User: The target is a carrier domain-containing protein from Kutzneria.

Target sequence: MSSISEQTYQELASVILQCGGITVSIHRLSHRGTTFADIGVDSLGMLAVVRELEHRRRVDLGATAAQDCRTPHQLMSRLCEACDGEV

Starting antibody Fv: VH: QVQLVQSGAEVKKPGASVKVSCKASGYPFTLYIINWVRQATGQGLEWMGGMDPADGEAGYAQKFQGRVTMTTNTAISTAYMELSSLRSEDTAVYYCVRARYYWVNGYDIYALEPWGQGTLVTVSS VL: QSVLTQPPSASGTPGQRVTISCSGSSSKLANDPFSWYQQLPGTAPKLLIYSDDERPSGVPDRFSGSKSGTSASLAIGGLQSEDEADYYCAATDGSLLANWVFGGGTRLTVL

In silico complex, binder last:
């Protein structure tokens, strides 16, 4: 079970902008074929994004999250599972 | 509240160009695609194209390829549609409209809301 | 080229239920979600239904949608004089910048 809301994608877009200076739409983030590499987030950027989400939500996504989550959907699902009830 | 406010009516001669503006408020402008749809008097809705303000990518309906350009100025949350080489059959109301995202039962769904108020462009000699 | 076909007109009396059809011309439309738009005279279109049968906030529950194969249907129950408008179905192909296709529109008259 996962609930990936518009607000959760809005937050991810904000974090990507803050951490990597990349502006990305919800349309692009939610599209099934989109990877972080497609939008220009490299492995160092992924570490920053994961750490910022962990900080904002006060959760631990695991040591390999930046490597394991190749798509925005994978990261958002992992975040929602860690936060329980995130909308 | 989410709102799209368009520039005022225009009267143009055949062969000229028109540029219609669409100012967005009440939502993060770069997060959503802006579409342009026109409607000739007494006629149906005709999609012209869409534009992602985040990366500047646009897609145009085949009918308008080569005559239409869609751009944005993200600093002022404004989208623009420019149509060149105007003809009398381009007389229409031009709407901007946001493609909003919804998640429904495992699917990413888009629908058009809200719509701007429309801009009448009249092409006459 | 995909085409969405609607009857050009429909009518009903206050309090009755009216149904407006929208038929796709291509088997590709069988999996595409439909949306419906209401256009009152002299106004911009307004979203009534998305994802075949979902109502956005603020749309009365007397408006409902359904889909079967490449055909979609809008039903308006408890018909009111303010429902007199043009109604458009639309679909998109799901591509990144999505191509939108509108039906030709149905003018609903409330008798």
């Amino acid at each position: 079970m996962s609930s990936i809301s518009e607000q959760t994608y809005q937050e991810l877009a904000s974090v990507i902008l803050q951490c990597g200076g990349i502006t990305v739409s919800i349309h692009r983030l939610s599209h099934r074929g989109t990877t972080f590499a497609d939008i220009g987030v490299d492995s160092l950027g992924m570490l920053a994004v994961v750490r910022e989400l962990e900080h904002r939500r006060r959760v631990d996504l695991g040591a390999t999250a930046a490597q394991d989550c190749r798509t925005p959907h994978q990261l958002m699902s992992r975040l929602c599972e860690a936060c329980d009830g995130e909308v | 509240q989410v709102q799209l406010v368009q520039s005022g009516a225009e009267v143009k001669k055949p062969g000229a160009s028109v540029k219609v503006s669409c100012k967005a408020s009440g939502y993060p402008f770069t997060l959503y695609i802006i579409n342009w749809v026109r409607q000739a008097t007494g006629q149906g809705l005709e999609w012209m194209g869409g534009m992602d303000p985040a990366d500047g990518e646009a897609g145009y309906a085949q009918k308008f390829q080569g005559r239409v350009t869609m751009t944005t100025n993200t600093a002022i949350s404004t989208a623009y549609m420019e149509l060149s080489s105007l003809r009398s059959e381009d007389t229409a109301v031009y709407y901007c409209v946001r493609a909003r995202y919804y998640w429904v039962n495992g699917y990413d769904i888009y629908a058009l809301e809200p719509w701007g108020q429309g801009t009448l462009v009249t092409v006459s000699s | 080229q995909s085409v969405l076909t609607q009857p050009p007109s429909a009518s009903g009396t206050p309090g009755q239920r009216v149904t407006i059809s929208c038929s796709g011309s291509s088997s590709k439309l069988a999996n595409d979600p439909f949306s419906w738009y209401q256009q009152l005279p002299g106004t911009a279109p307004k979203l009534l239904i998305y994802s075949d049968d979902e109502r956005p906030s603020g749309v009365p529950d007397r408006f409902s949608g359904s889909k079967s194969g490449t055909s979609a249907s809008l039903a308006i129950g408890g018909l009111q004089s303010e429902d007199e408008a043009d109604y458009y179905c639309a679909a998109t192909d799901g591509s990144l910048l999505a191509n939108w296709v509108f039906g030709g529109g149905t003018r609903l008259t409330v008798l």

Model: Every structure and binding outcome here is computed, not measured.

User: Numbering each chain sequentially, VH Tyr101 only grazes target Ile26 and Ser30. Is VH Tyr101Phe a help, a hindrance, or neither?

Model: A predicted hindrance, so the starting design remains the parent. The variant has no reliable pose. Only the hydroxyl is removed, which suggests it helps position the loop.

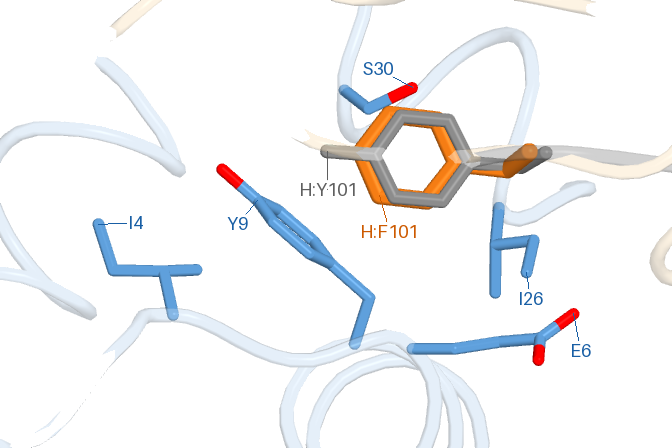
VH Tyr101Phe, old side chain gray and new orange, with target Ile4, Glu6, Tyr9, Ile26 and Ser30 in blue. These views use one predicted model apiece and draw its polar contacts as dashes; only those that persist from model to model count as bonds in the text.

User: VH Tyr107 has no steady target contact. Would you expect VH Tyr107Glu to destabilise the complex?

Model: No, the complex is predicted to be stabilised, and this becomes the parent. Glutamate makes no lasting contact either, but VH Trp103 now meets target Ile4, and VH Gly106 gains a backbone hydrogen bond to target Arg32. The loop may settle differently.

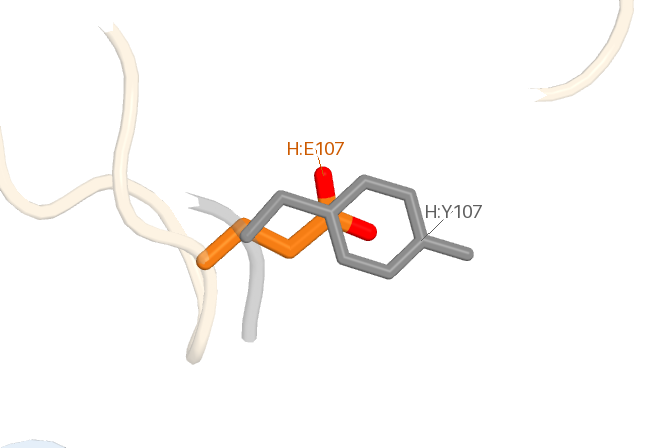
VH Tyr107Glu, with no target residue close enough to draw.

User: VL Leu96 rests against target His27, Arg28 and His31, with a backbone hydrogen bond to that His27. Does the antibody bind better with VL Leu96Phe?

Model: No, predicted binding is about the same, so leucine stays. Phenylalanine touches the same residues without the hydrogen bond, while VH Asp52 and Glu57 gain salt bridges to target Arg28. These changes may cancel.

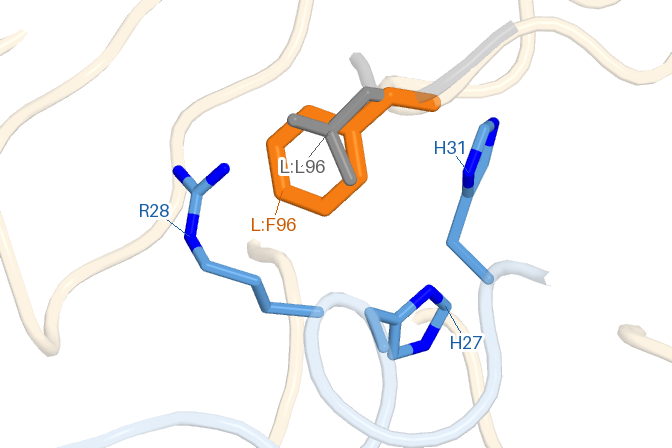
VL Leu96Phe with target His27, Arg28 and His31.

User: Does VH Pro28Thr + VH Trp103Tyr + VL Phe34Val push affinity up or down? Of these, only Trp103 steadily touches the target, at Ile4.

Model: Up, in the prediction, and all three carry forward. Tyrosine keeps the contact with target Ile4, and the other two still make none that lasts. The contacts neither explain the gain nor single out a substitution.

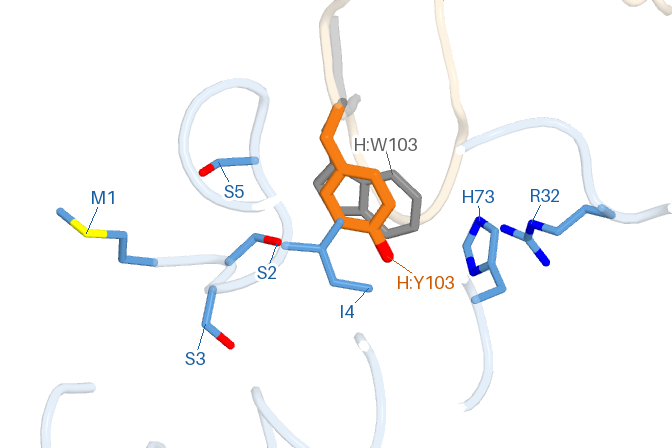
VH Trp103Tyr with target residues including Ser3, Ile4 and Arg32.

User: VH Asp108 lies against target Ser30 and forms a salt bridge with target Arg32. In which direction does VH Asp108Leu push binding?

Model: Steeply downward, as modelled, so the parent stands. Leucine touches target Tyr9 instead. VH Tyr101 loses its packing against target Ser5 and Tyr9, and VH Tyr110 its hydrogen bond to target Ser30. The charge pair probably braces much of CDR-H3.

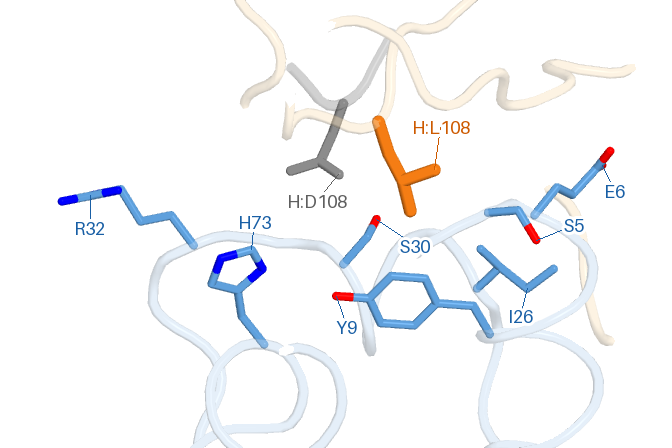
VH Asp108Leu with target residues including Tyr9, Ser30 and Arg32.

User: VH Tyr103 touches target Ile4, VH Tyr110 meets target His27 and hydrogen-bonds to target Ser30, and VL Leu96 contacts target Arg28 and His31. What is your verdict on VH Tyr103Phe + VH Tyr110Gln + VL Leu96Val?

Model: A hindrance to predicted binding, so none is kept. Their packing persists, with phenylalanine adding target Tyr9 and valine target His27. However, glutamine lacks the bond to target Ser30, and VH Tyr101 leaves target Ser5. Those losses may outweigh the extra packing, though no substitution is isolated.

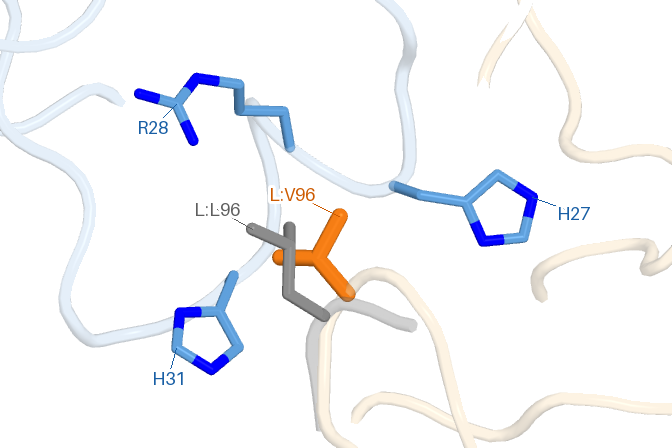
VL Leu96Val with target His27, Arg28 and His31.

User: VH Tyr32 hydrogen-bonds to target Glu6 and Gln10 and touches target Ile26. VH Arg100 salt-bridges that Glu6, and VH Tyr103 meets target Ile4. Would VH Tyr32Ala + VH Arg100Asn + VH Tyr103Met destabilise the complex?

Model: Yes, severe destabilisation is predicted, and the parent stays. No dependable pose emerges. Removing two polar partners of target Glu6 together is a plausible cause, although methionine could contribute.

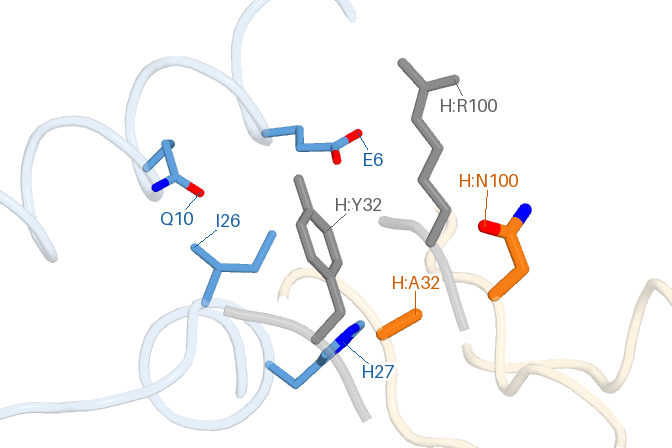
VH Tyr32Ala + VH Arg100Asn with target Glu6, Gln10, Ile26 and His27.

User: VH Ala54 nestles against target Thr23, Val24 and Ser25. Is binding better with VH Ala54Val?

Model: No, it is computed to be far worse, so alanine stays. Valine retains target Thr23 and Val24 but loses Ser25. Its branched side chain probably needs more room than this close fit allows.

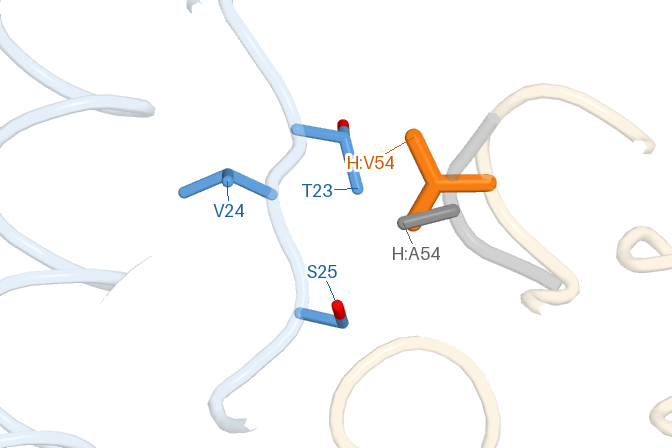
VH Ala54Val with target Thr23, Val24 and Ser25.

User: VH Asp52 hydrogen-bonds to target Ser25. In your opinion, does VH Asp52Gly move affinity up or down?

Model: Predicted affinity goes down, and the variant is dropped. Glycine has no stable target contact, so the missing hydrogen-bond acceptor likely accounts for the loss.

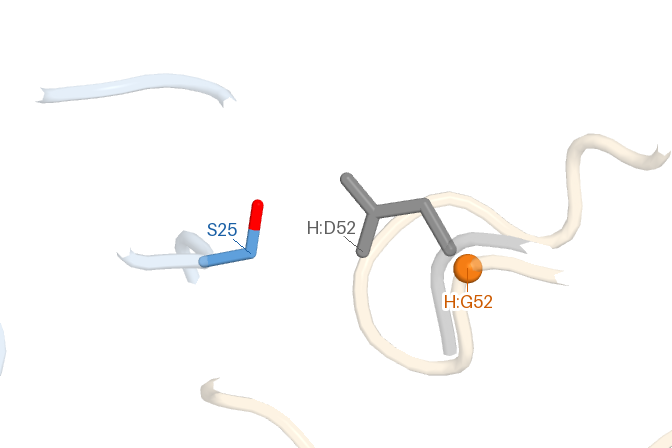
VH Asp52Gly with target Ser25.

User: VH Ile109 has no persistent target contact, and VL Gly94 just brushes target His31. Which way does VH Ile109Thr + VL Gly94Asn push binding?

Model: Upward, by prediction, making this the parent. Threonine remains disengaged, asparagine still only brushes target His31, and VH Asp108 loses its packing against target Ser30. These contacts leave the improvement unexplained.

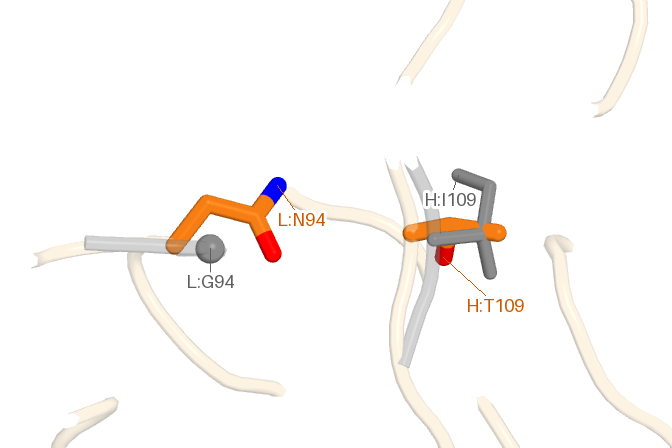
VH Ile109Thr + VL Gly94Asn, with no target residue near enough to show.

User: VH Tyr103 touches target Ile4, while VH Val104 and VL Ala98 lack steady target contacts. Does VH Tyr103Gly + VH Val104Ser + VL Ala98Pro help, hinder, or neither?

Model: It helps modelled binding and becomes the parent. Glycine skims target Ser3 and Ile4, serine skims that Ser3, and proline packs against target His27. VH Tyr101 gains a hydrogen bond to the target's Ile4 backbone, although VH Tyr32 loses packing with target Glu6 and VH Gly106 its bond to target Arg32. A slimmer loop may seat VH Tyr101 better, but the proline could matter too.

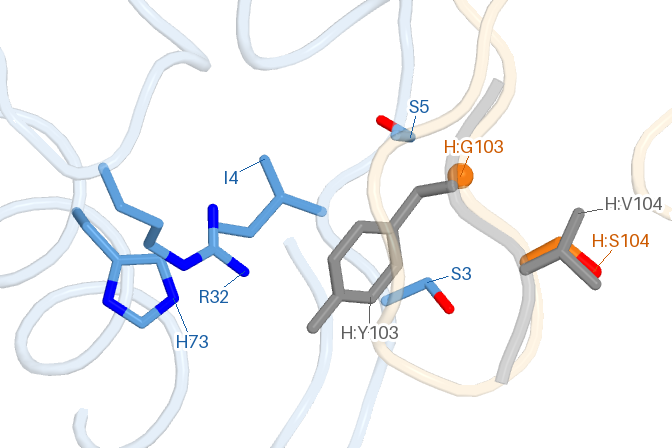
VH Tyr103Gly + VH Val104Ser with target residues including Ser3, Ile4 and Ser5.

User: VH Ile33 touches target His27, and VH Arg100 pairs with target Glu6. Besides its hydrogen bond, VH Tyr101 packs among target Ile4, Ser5, Glu6, Tyr9, Ile26 and Ser30. Would you expect VH Ile33Tyr + VH Arg100Gly + VH Tyr101Phe to destabilise the complex?

Model: Yes, a large loss of stability is expected, so the parent is retained. The pose is too uncertain to assign contacts. Losing a charge and a hydroxyl while adding bulk near target His27 could each contribute.

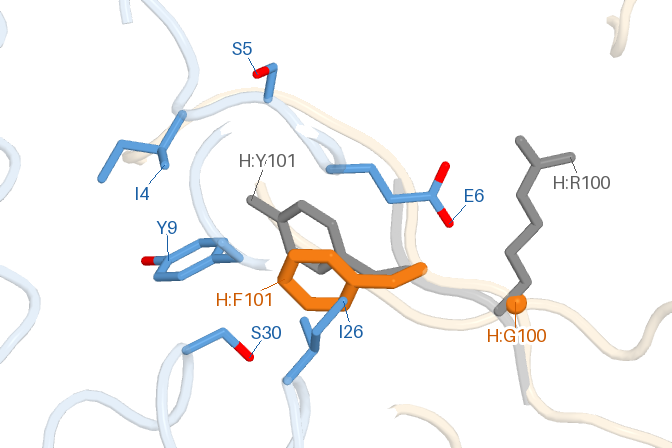
VH Arg100Gly + VH Tyr101Phe, overlaid on the parent's pose, with target residues including Ile4, Glu6 and Tyr9.

User: VH Asp52 bonds to target Ser25, VL Leu96 touches target Arg28 and His31, and VL Pro98 meets target His27. Does the antibody bind better with VH Asp52Lys + VL Leu96Ala + VL Pro98His?

Model: No, far worse in the prediction, and the parent is unchanged. No trustworthy pose is found. Lysine may be repelled by target Arg28, while the VL substitutions may spoil the packing around the histidines.

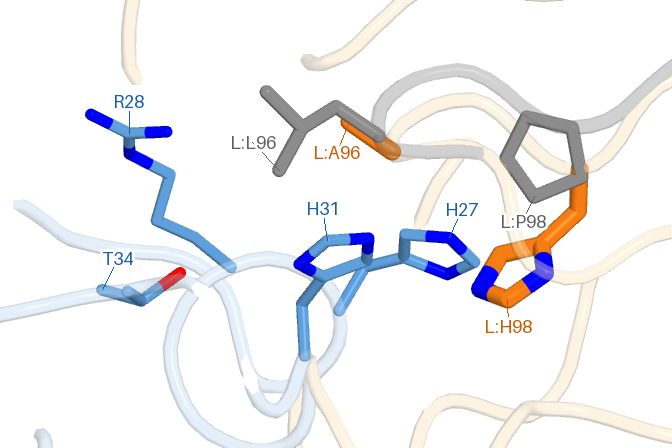
VL Leu96Ala + VL Pro98His, overlaid on the parent's pose, with target His27, Arg28, His31 and Thr34.

User: VH Arg100 both packs against and salt-bridges target Glu6. Does VH Arg100Gly alone send affinity up or down?

Model: Down, as computed, so arginine stays. Glycine holds no target contact, and VH Tyr101 loses its bond to target Ile4, though VH Gly106 regains its bond to target Arg32. Arginine probably both complements the charge and steadies its neighbour.

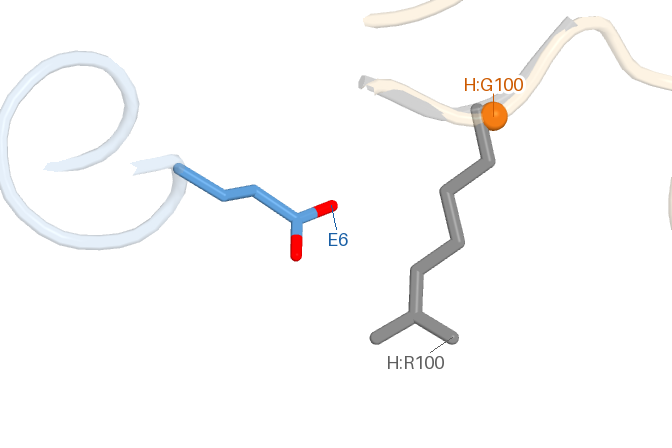
VH Arg100Gly with target Glu6.

User: VH Tyr101 bonds to target Ile4 and sits among target Ser5, Glu6, Tyr9, Ile26 and Ser30. VH Gly106 makes a backbone hydrogen bond to target Ser3. In which direction does VH Tyr101Glu + VH Gly106Tyr push binding?

Model: Predicted binding falls sharply, so neither is kept. The variant cannot be placed reliably. Glutamate would sacrifice aromatic packing and bring negative charge near target Glu6, while replacing glycine may strain the loop.

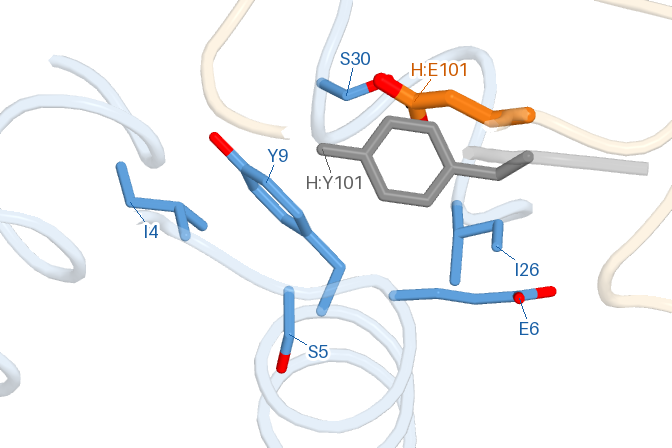
VH Tyr101Glu with target residues including Glu6, Tyr9 and Ile26.

User: Which design comes out best?

Model: The current parent, predicted to bind far better than the start. It carries Pro28Thr + Trp103Gly + Val104Ser + Tyr107Glu + Ile109Thr in VH and Phe34Val + Gly94Asn + Ala98Pro in VL.

Final sequence: VH: QVQLVQSGAEVKKPGASVKVSCKASGYTFTLYIINWVRQATGQGLEWMGGMDPADGEAGYAQKFQGRVTMTTNTAISTAYMELSSLRSEDTAVYYCVRARYYGSNGEDTYALEPWGQGTLVTVSS VL: QSVLTQPPSASGTPGQRVTISCSGSSSKLANDPVSWYQQLPGTAPKLLIYSDDERPSGVPDRFSGSKSGTSASLAIGGLQSEDEADYYCAATDNSLLPNWVFGGGTRLTVL

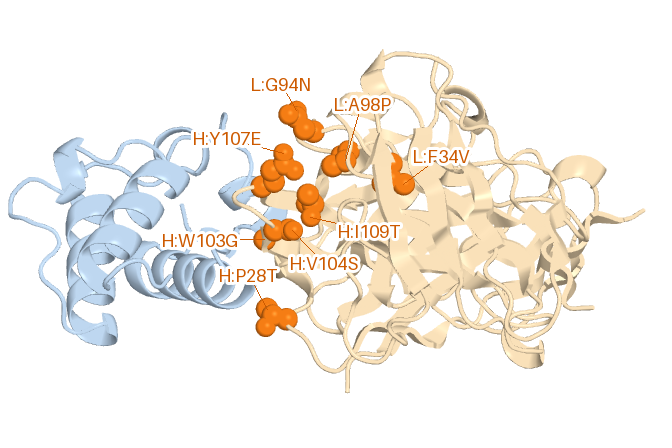
The final complex, target pale blue and antibody pale orange, with side chains that differ from the start as orange spheres.

User: What does this target want from a binder?

Model: The predictions favor tyrosine at VH 101, offering a ring for target Tyr9 and Ile26 and a hydrogen bond to the target's Ile4 backbone. Around it they favor matched charges, VH Arg100 for target Glu6 and VH Asp108 for target Arg32. Hydrogen bonds link VH Tyr32 to target Glu6 and Gln10, VH Asp52 to target Ser25, and VH Tyr110 to target Ser30. Nonpolar packing comes from VH Leu31, VH Ile33, a small VH Ala54, and VL Leu96 and Pro98.

The predicted gains come from changing peripheral positions, mostly in groups, while these anchors stay. The predictions disfavor enlarging VH Ala54, removing the hydroxyl of VH Tyr101, or taking polar partners away from target Glu6, Ser25 and Arg32.